Engineer: The target is a DUF4406 domain-containing protein from Flavobacterium: MAKRKIYIAGKITGLTQNEVQLKFSNAEFELEKIGFNVVNPVKVVNDWQTTWDEAMKKCLRALKECDAIILLPCWVDSKGAKFERLFAEAFDIPIFYYTNKALYVLESLTQKNS

The starting nanobody is: QVQLVETGGGLVQAGGSLRLSCVASGGTDSILAMGWFRQAPGKERDFVAGIFLRFDIIYYQDSVKGRFTISRDNAKNTVYLQMNSLKPEDTAVYYCKAYVSASGSSFGYYPVWGRGTLVTVSS

A model of the two together, with the target as the first chain:
């Protein structure tokens, strides 16, 4: 049985590549510890020279295959993250906001045994 | 103001087909996404299929995948739902939904719902 997939959304534009990688890797690490198969948009877009539209298209196609999206707190300042949130809402993909409470809830869901 | 009108509902036998239409009018250039939802009696409104208009990305609820097809006629601002191999559990009021940009493409948006069209699938 495959692990549940969760997509991380947050601010990328306006940050250095190192800042973006650190921010998303930290979240990825915490979600993997909980038991998710994590889709990290930094890894999905493997060419930082690509256009916003091509990057977004790749990211939305990856999000389409996920069981949930989790929005980093910086999402409110990100056109991309807002676009991904709209996508998730439009396709009825569950939406979470990255907080200690949400991580606690997500952890109990992945550790829940039948 | 964006308005949505669904047509094409009706009574059909199990295994049959129907094609639903949703015609959008009024400010249609502001529409970001469209989709179909359904509500069976006594149940919550459930997602069926959607189309994200930028990049033409389509998504289906698992229970309808392979049986239902969403498509769009760009010239007519119409979204279709072709429903094949219908089952009694597909019986519901089918609603068209649009996600409309509020202003300035800052990704403020609001939903618009159609009035719905009844689909009844008899066994």
């Amino acid at each position: 049985m495959a692990k549940r997939k969760i997509y991380i959304a947050g601010k990328i534009t306006g940050l250095t590549q190192n800042e973006v990688q650190l921010k998303f890797s930290n979240a990825e690490f915490e979600l993997e510890k909980i038991g998710f198969n994590v889709v990290n948009p930094v890894k999905v877009v493997n060419d930082w020279q690509t256009t916003w539209d091509e990057a977004m298209k790749k990211c939305l196609r990856a999000l389409k295959e996920c069981d949930a999206i989790i929005l980093l707190p910086c999402w409110v300042d990100s056109k991309g993250a807002k676009f991904e949130r709209l996508f998730a809402e439009a396709f009825d993909i569950p939406i979470f906001y990255y907080t200690n409470k949400a991580l606690y809830v997500l952890e109990s869901l992945t550790q829940k045994n039948s | 103001q964006v308005q949505l009108v669904e047509t094409g509902g009706g009574l059909v036998q199990a295994g049959g087909s129907l094609r639903l239409s949703c015609v959008a009018s009024g400010g249609t250039d502001s529409i970001l996404a469209m989709g179909w939802f359904r509500q069976a009696p006594g149940k919550e409104r459930d997602f069926v299929a959607g189309i994200f208009l930028r990049f033409d990305i389509i998504y289906y609820q698992d229970s309808v995948k392979g049986r239902f097809t969403i498509s769009r006629d760009n010239a007519k601002n119409t979204v279709y739902l072709q429903m094949n191999s219908l089952k009694p559990e597909d019986t519901a009021v089918y609603y068209c939904k649009a996600y409309v940009s509020a202003s300035g493409s800052s990704f403020g948006y609001y939903p618009v719902w159609g009035r719905g069209t009844l689909v009844t699938v008899s066994s």

Analyst: All structures and binding effects here are predictions, not experimental findings.

Engineer: Numbering each chain sequentially, what comes of changing the binder's phenylalanine 52 to tryptophan, arginine 54 to valine, phenylalanine 55 to glutamate and tyrosine 109 to valine?

Analyst: This is predicted to impair binding severely, and no reliable pose emerges. In the parent, Phe52 and Phe55 cover a hydrophobic patch around target Leu60, Arg54 forms a salt bridge with target Asp53, and Tyr109 hydrogen-bonds to target Arg85 and Glu89. Disturbing any of these could contribute.

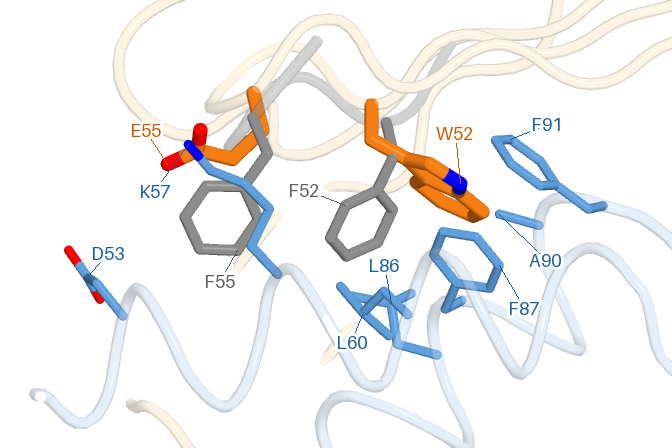
Phenylalanine 52 to tryptophan and phenylalanine 55 to glutamate on the parent's pose, with old side chains gray, new ones orange, and target residues including Asp53 and Leu60 blue. Throughout, dashed lines are the polar contacts of just the one model drawn; the text counts only contacts that most of the models share.

Engineer: And phenylalanine 52 to proline, phenylalanine 55 to isoleucine, isoleucine 58 to histidine and serine 106 to phenylalanine?

Analyst: That mutant comes out far behind in the prediction, with its placement uncertain. It removes both CDR2 rings from the patch, including Phe52, which touches target Leu60, Phe83, Leu86, Phe87 and Phe91. Proline probably cannot span that surface.

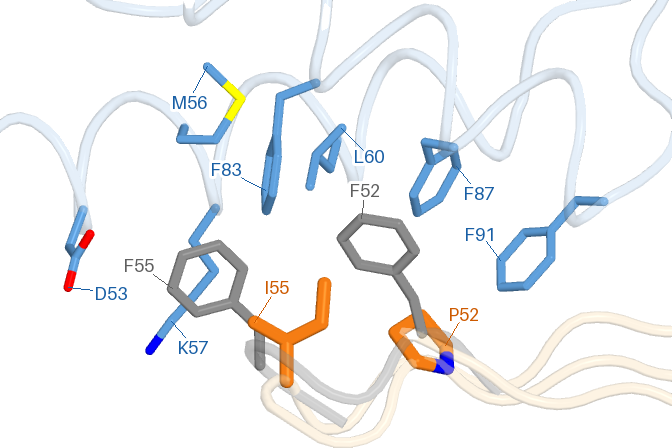
Phenylalanine 52 to proline and phenylalanine 55 to isoleucine, overlaid on the parent's pose near target Leu60 and Phe87.

Engineer: What about phenylalanine 107 to glycine with tyrosine 109 to tryptophan?

Analyst: The pair is predicted to impair binding. In CDR3, glycine gives up Phe107's packing against target Lys82 and Phe83. Trp109 keeps a hydrogen bond to target Glu89 but not Arg85, and binder Tyr99 loses its hold on that glutamate.

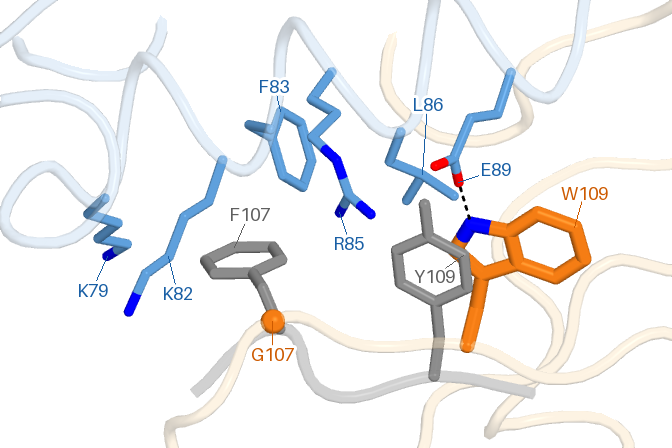
Tyrosine 109 to tryptophan and phenylalanine 107 to glycine, with target Lys82, Phe83, Arg85 and Glu89.

Engineer: Glycine 50 to asparagine and tyrosine 99 to phenylalanine?

Analyst: In the prediction this falls far behind, without a dependable pose. Phenylalanine lacks the hydroxyl Tyr99 can offer the backbone of target Glu89. Gly50 only grazes target Phe91, but there may be little room for a side chain there.

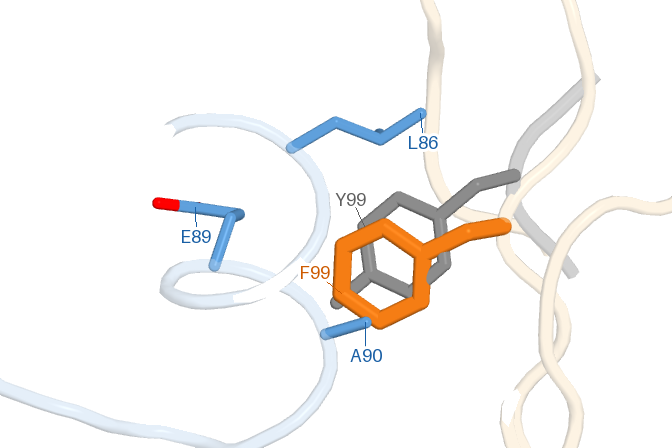
Tyrosine 99 to phenylalanine, with target Leu86, Glu89 and Ala90.

Engineer: How about glycine 50 to alanine with isoleucine 57 to threonine?

Analyst: Predicted binding is badly impaired, and the pose is unresolved. Ile57 rests against target Leu60 and Phe87, nonpolar neighbours that may suit threonine's hydroxyl poorly, although the alanine could also be responsible.

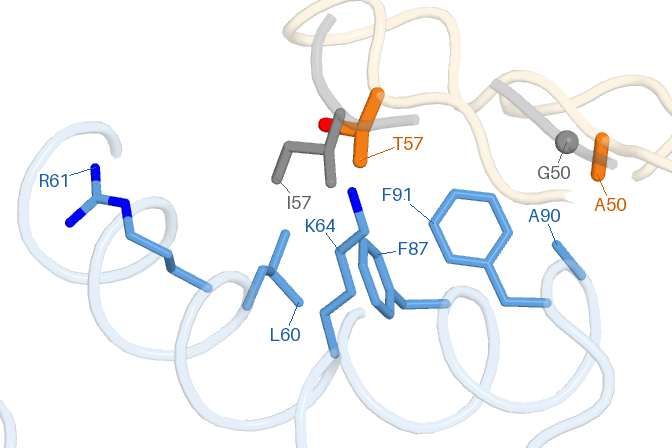
Isoleucine 57 to threonine and glycine 50 to alanine, with target Leu60, Phe87 and Phe91.

Engineer: Take glycine 50 to glutamate, phenylalanine 52 to tyrosine, tyrosine 59 to methionine and tyrosine 99 to leucine.

Analyst: These come out far behind in the prediction, leaving no trustworthy contacts. The parent's Tyr59 lies against target Lys64 and Phe91. Removing that ring while adding a charge and a hydroxyl nearby plausibly spoils the hydrophobic fit.

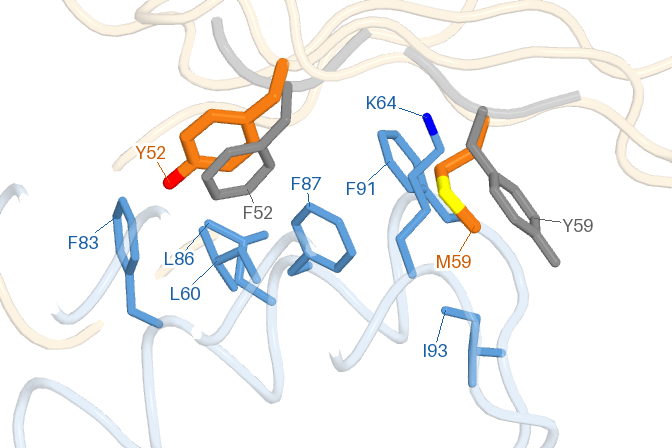
Phenylalanine 52 to tyrosine and tyrosine 59 to methionine, set on the parent's pose beside target Lys64 and Phe91.

Engineer: What do phenylalanine 52 to leucine and isoleucine 57 to valine do?

Analyst: They are predicted to impair binding. Val57 still meets target Leu60 and Phe87, but Leu52 misses target Phe83 and Phe91, suggesting that reach matters at 52. Binder Tyr99 also loses contact with target Glu89.

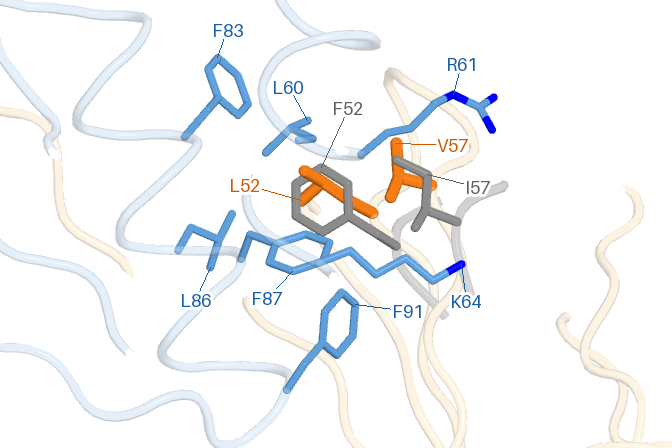
Phenylalanine 52 to leucine and isoleucine 57 to valine, with target Leu60, Phe83, Phe87 and Phe91.

Engineer: Glycine 50 to phenylalanine, arginine 54 to isoleucine, phenylalanine 55 to histidine and tyrosine 59 to isoleucine?

Analyst: The prediction puts this mutant far behind and cannot place it reliably. Isoleucine cannot replace Arg54's salt bridge to target Asp53, and a ring at 50 may crowd target Phe91, but the four effects cannot be separated.

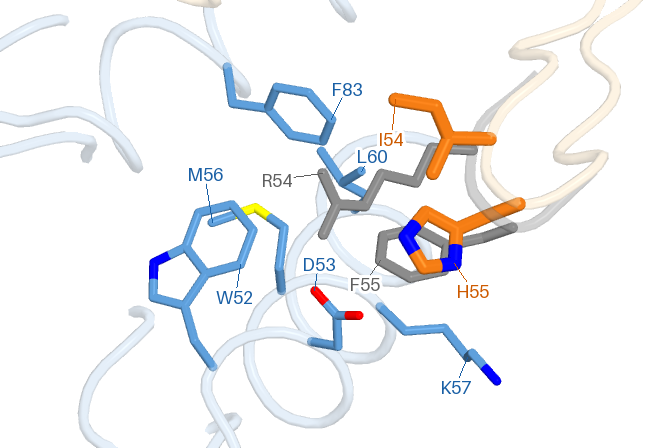
Phenylalanine 55 to histidine and arginine 54 to isoleucine, overlaid on the parent's pose near target Asp53 and Phe83.

Engineer: And phenylalanine 52 to methionine with isoleucine 58 to asparagine?

Analyst: Predicted binding is about level, so the parent stays. Flexible Met52 retains target Leu86, Phe87 and Phe91, while binder Phe55 picks up target Trp52 and Phe83, perhaps compensating for lost packing. Position 58 hydrogen-bonds to target Lys64 through its backbone, which asparagine preserves.

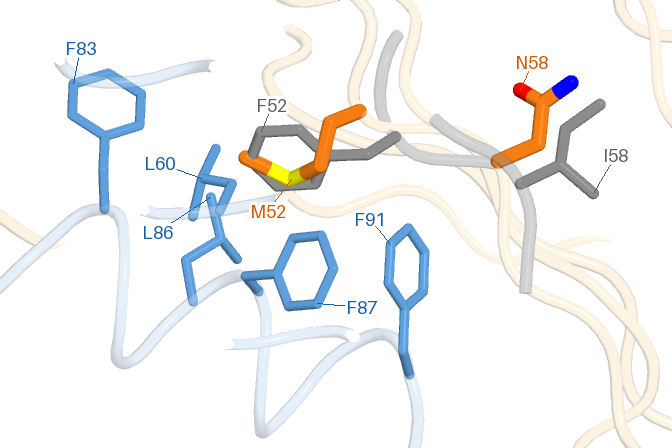
Phenylalanine 52 to methionine and isoleucine 58 to asparagine, with target Leu86, Phe87 and Phe91.

Engineer: What about glycine 50 to tryptophan and phenylalanine 55 to tryptophan?

Analyst: Together they are predicted to impair binding greatly, with no settled pose. Trp55 remains aromatic, whereas Trp50 puts the largest side chain where there was none, so crowding near target Phe91 seems the likelier cause.

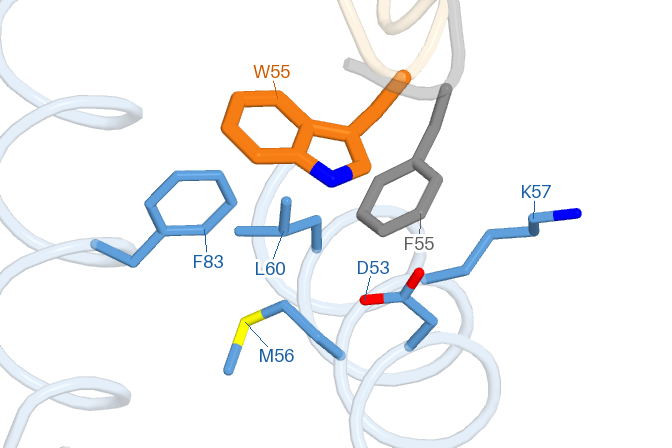
Phenylalanine 55 to tryptophan, placed on the parent's pose by target Met56, Lys57 and Leu60.

Engineer: Arginine 54 to isoleucine and phenylalanine 55 to threonine?

Analyst: This comes out far behind in the prediction, and its contacts are uncertain. The charge that pairs with target Asp53 is gone, and threonine is probably too small and polar to replace Phe55 along target Met56, Lys57 and Leu60.

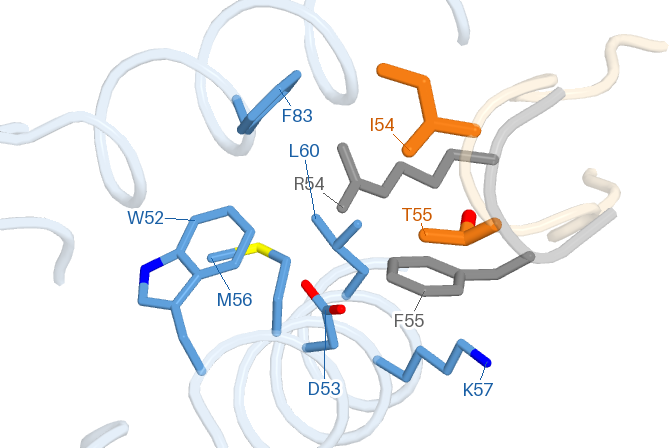
Phenylalanine 55 to threonine and arginine 54 to isoleucine, with target Asp53, Met56 and Leu60.

Engineer: How does phenylalanine 55 to aspartate fare with tyrosine 59 to tryptophan?

Analyst: It is predicted to impair binding sharply, and no clear pose results. Aspartate would trade hydrophobic packing for a negative charge near target Asp53, while Trp59 might fit poorly against target Lys64 and Phe91.

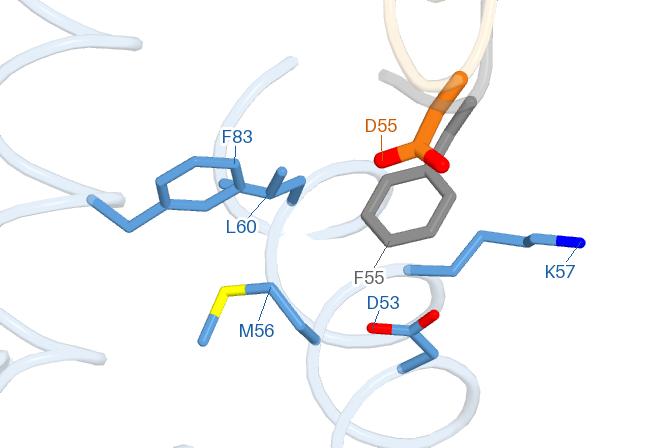
Phenylalanine 55 to aspartate, laid over the parent's pose near target Asp53 and Leu60.

Engineer: Phenylalanine 55 to tryptophan and tyrosine 99 to asparagine?

Analyst: This mutant comes out ahead in the prediction and becomes the parent. Trp55 gives up target Asp53 but adds target Trp52 and Phe83. Asn99 keeps target Leu86 and Ala90 while losing Glu89. Elsewhere, binder Phe37 and Tyr59 gain target Asp92 and Ile93, respectively. The wider packing may outweigh binder Arg54 nearing the like-charged target Lys79, though neither mutation can be credited alone.

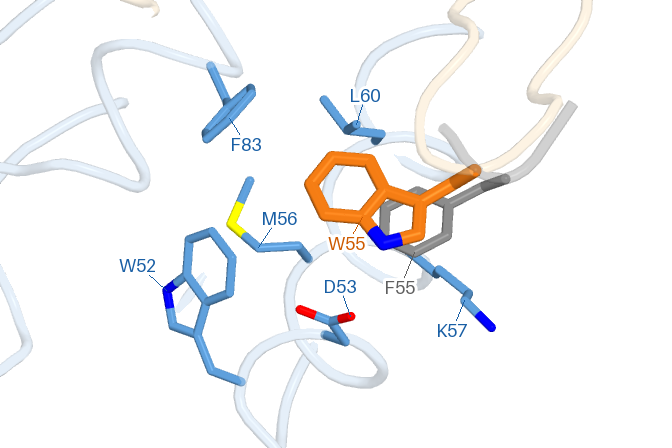
Phenylalanine 55 to tryptophan, with target Trp52, Met56, Leu60 and Phe83.

Engineer: From there, phenylalanine 52 to methionine, isoleucine 57 to methionine, asparagine 99 to tyrosine and tyrosine 109 to tryptophan?

Analyst: These are predicted to impair binding heavily. Met57 adds target Lys57 and Arg61, and Tyr99 regains target Glu89. However, Met52 loses target Leu60 and Phe83, and Trp109 drops the bond to target Arg85. The contacts with target Asp92 and Ile93 vanish too, hinting that a small residue at 99 lets that edge close.

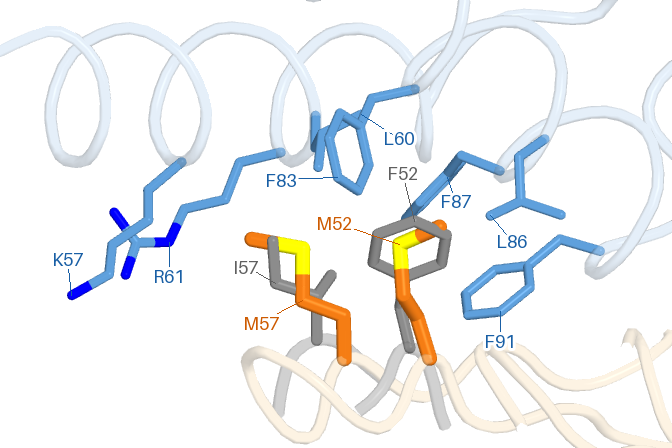
Phenylalanine 52 to methionine and isoleucine 57 to methionine, with target Leu60, Arg61 and Phe87.

Engineer: What about aspartate 29 to phenylalanine, tryptophan 55 to phenylalanine, isoleucine 57 to valine and glycine 108 to aspartate?

Analyst: The set is predicted to improve binding and is carried forward as the parent. Phe55 keeps target Trp52 and Phe83, so those contacts do not require tryptophan. Val57 holds target Leu60 and Phe87 and adds Lys57. Binder Lys97 gains hydrogen bonds to the backbone of target Glu89 and Ala90, though Tyr109 loses its bond to target Arg85. Neither Phe29 nor Asp108 steadily touches the target, so contacts do not explain any part they play.

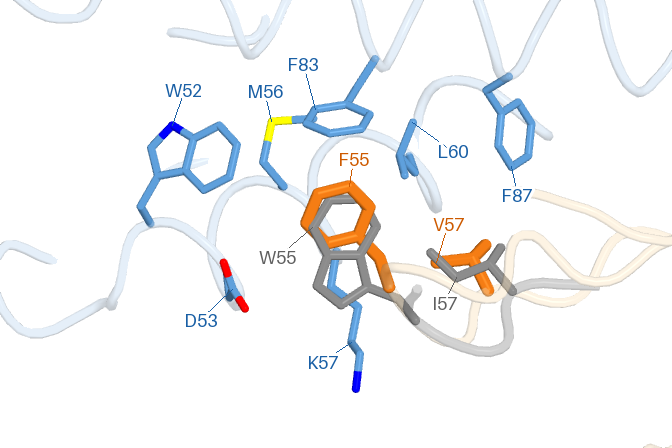
Tryptophan 55 to phenylalanine and isoleucine 57 to valine, with target Trp52, Lys57, Leu60 and Phe87.

Engineer: Glycine 50 to lysine with serine 106 to valine?

Analyst: That lands far behind in the prediction. Lys50 bonds to the backbone of target Ala90, and Val106 meets target Lys82 and Leu86. Yet binder Ala33 and Phe47 lose target Phe91, and binder Phe37 loses target Asp92. The lysine, now against Phe91 itself, may wedge those surfaces apart.

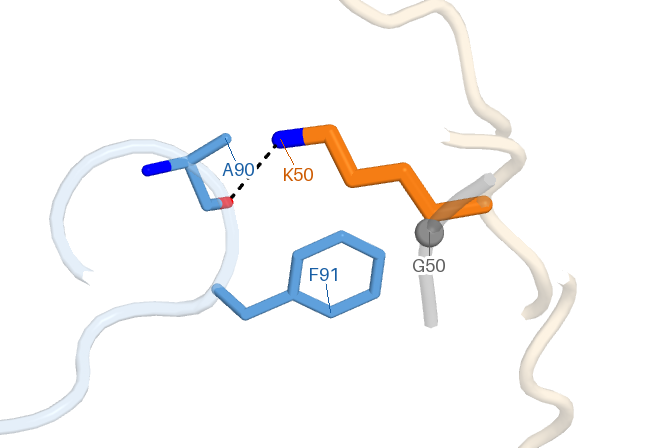
Glycine 50 to lysine, with target Ala90 and Phe91.

Engineer: And methionine 34 to arginine with phenylalanine 52 to leucine?

Analyst: Binding is predicted to be strongly impaired. Leu52 loses target Leu60 and Phe91, and binder Leu32, Ala33 and Val57 each shed a hydrophobic contact. Arg34 makes no lasting target contact, but this CDR1 position usually points inward, so its charge could disturb the fold.

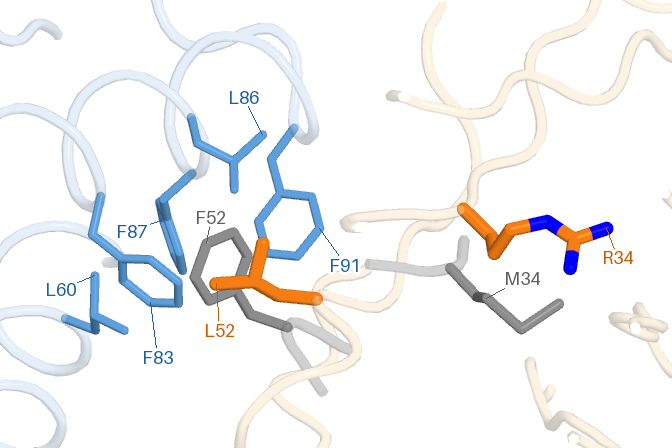
Phenylalanine 52 to leucine and methionine 34 to arginine, with target Leu60, Phe87 and Phe91.

Engineer: Which design is best overall?

Analyst: The one carrying aspartate 29 to phenylalanine, isoleucine 57 to valine, tyrosine 99 to asparagine and glycine 108 to aspartate. It comes out far ahead of the start in the prediction, with a confidently modelled interface.

Its sequence is: QVQLVETGGGLVQAGGSLRLSCVASGGTFSILAMGWFRQAPGKERDFVAGIFLRFDVIYYQDSVKGRFTISRDNAKNTVYLQMNSLKPEDTAVYYCKANVSASGSSFDYYPVWGRGTLVTVSS

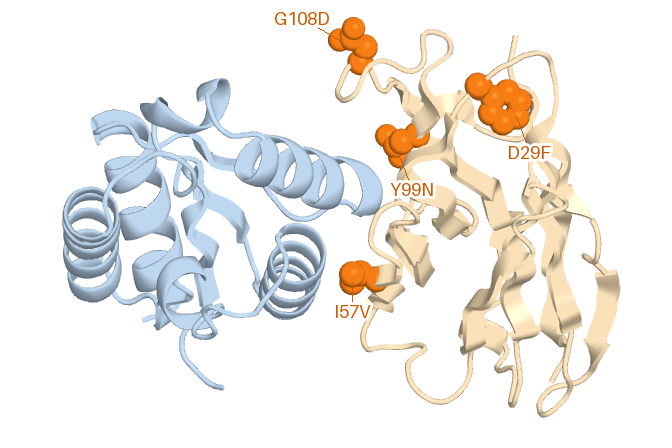
The final complex, with the target pale blue, the binder pale orange and side chains that differ from the start as orange spheres.

Engineer: So what does this target want from a binder?

Analyst: The predictions favor hydrophobic cover for its helical face around Leu60, Phe83, Leu86, Phe87 and Phe91. The binder's CDR2 supplies most of it: phenylalanine at 52, phenylalanine or tryptophan at 55, valine or isoleucine at 57, and tyrosine at 59, with Phe107 and Tyr109 adding rings from CDR3. Around that core, binder Arg54 pairs with target Asp53, Lys97 bonds to the target's backbone, and a small Asn99 accompanies extra framework packing.

The predictions argue against small polar or acidic residues at 55 and leucine at 52, and methionine there at best breaks even. They also favor keeping Gly50, since every mutant with a side chain there falls far behind. All these mutations come in combinations, so each preference is an inference, but new contacts seem a poor trade when they cost the packing around target Phe91.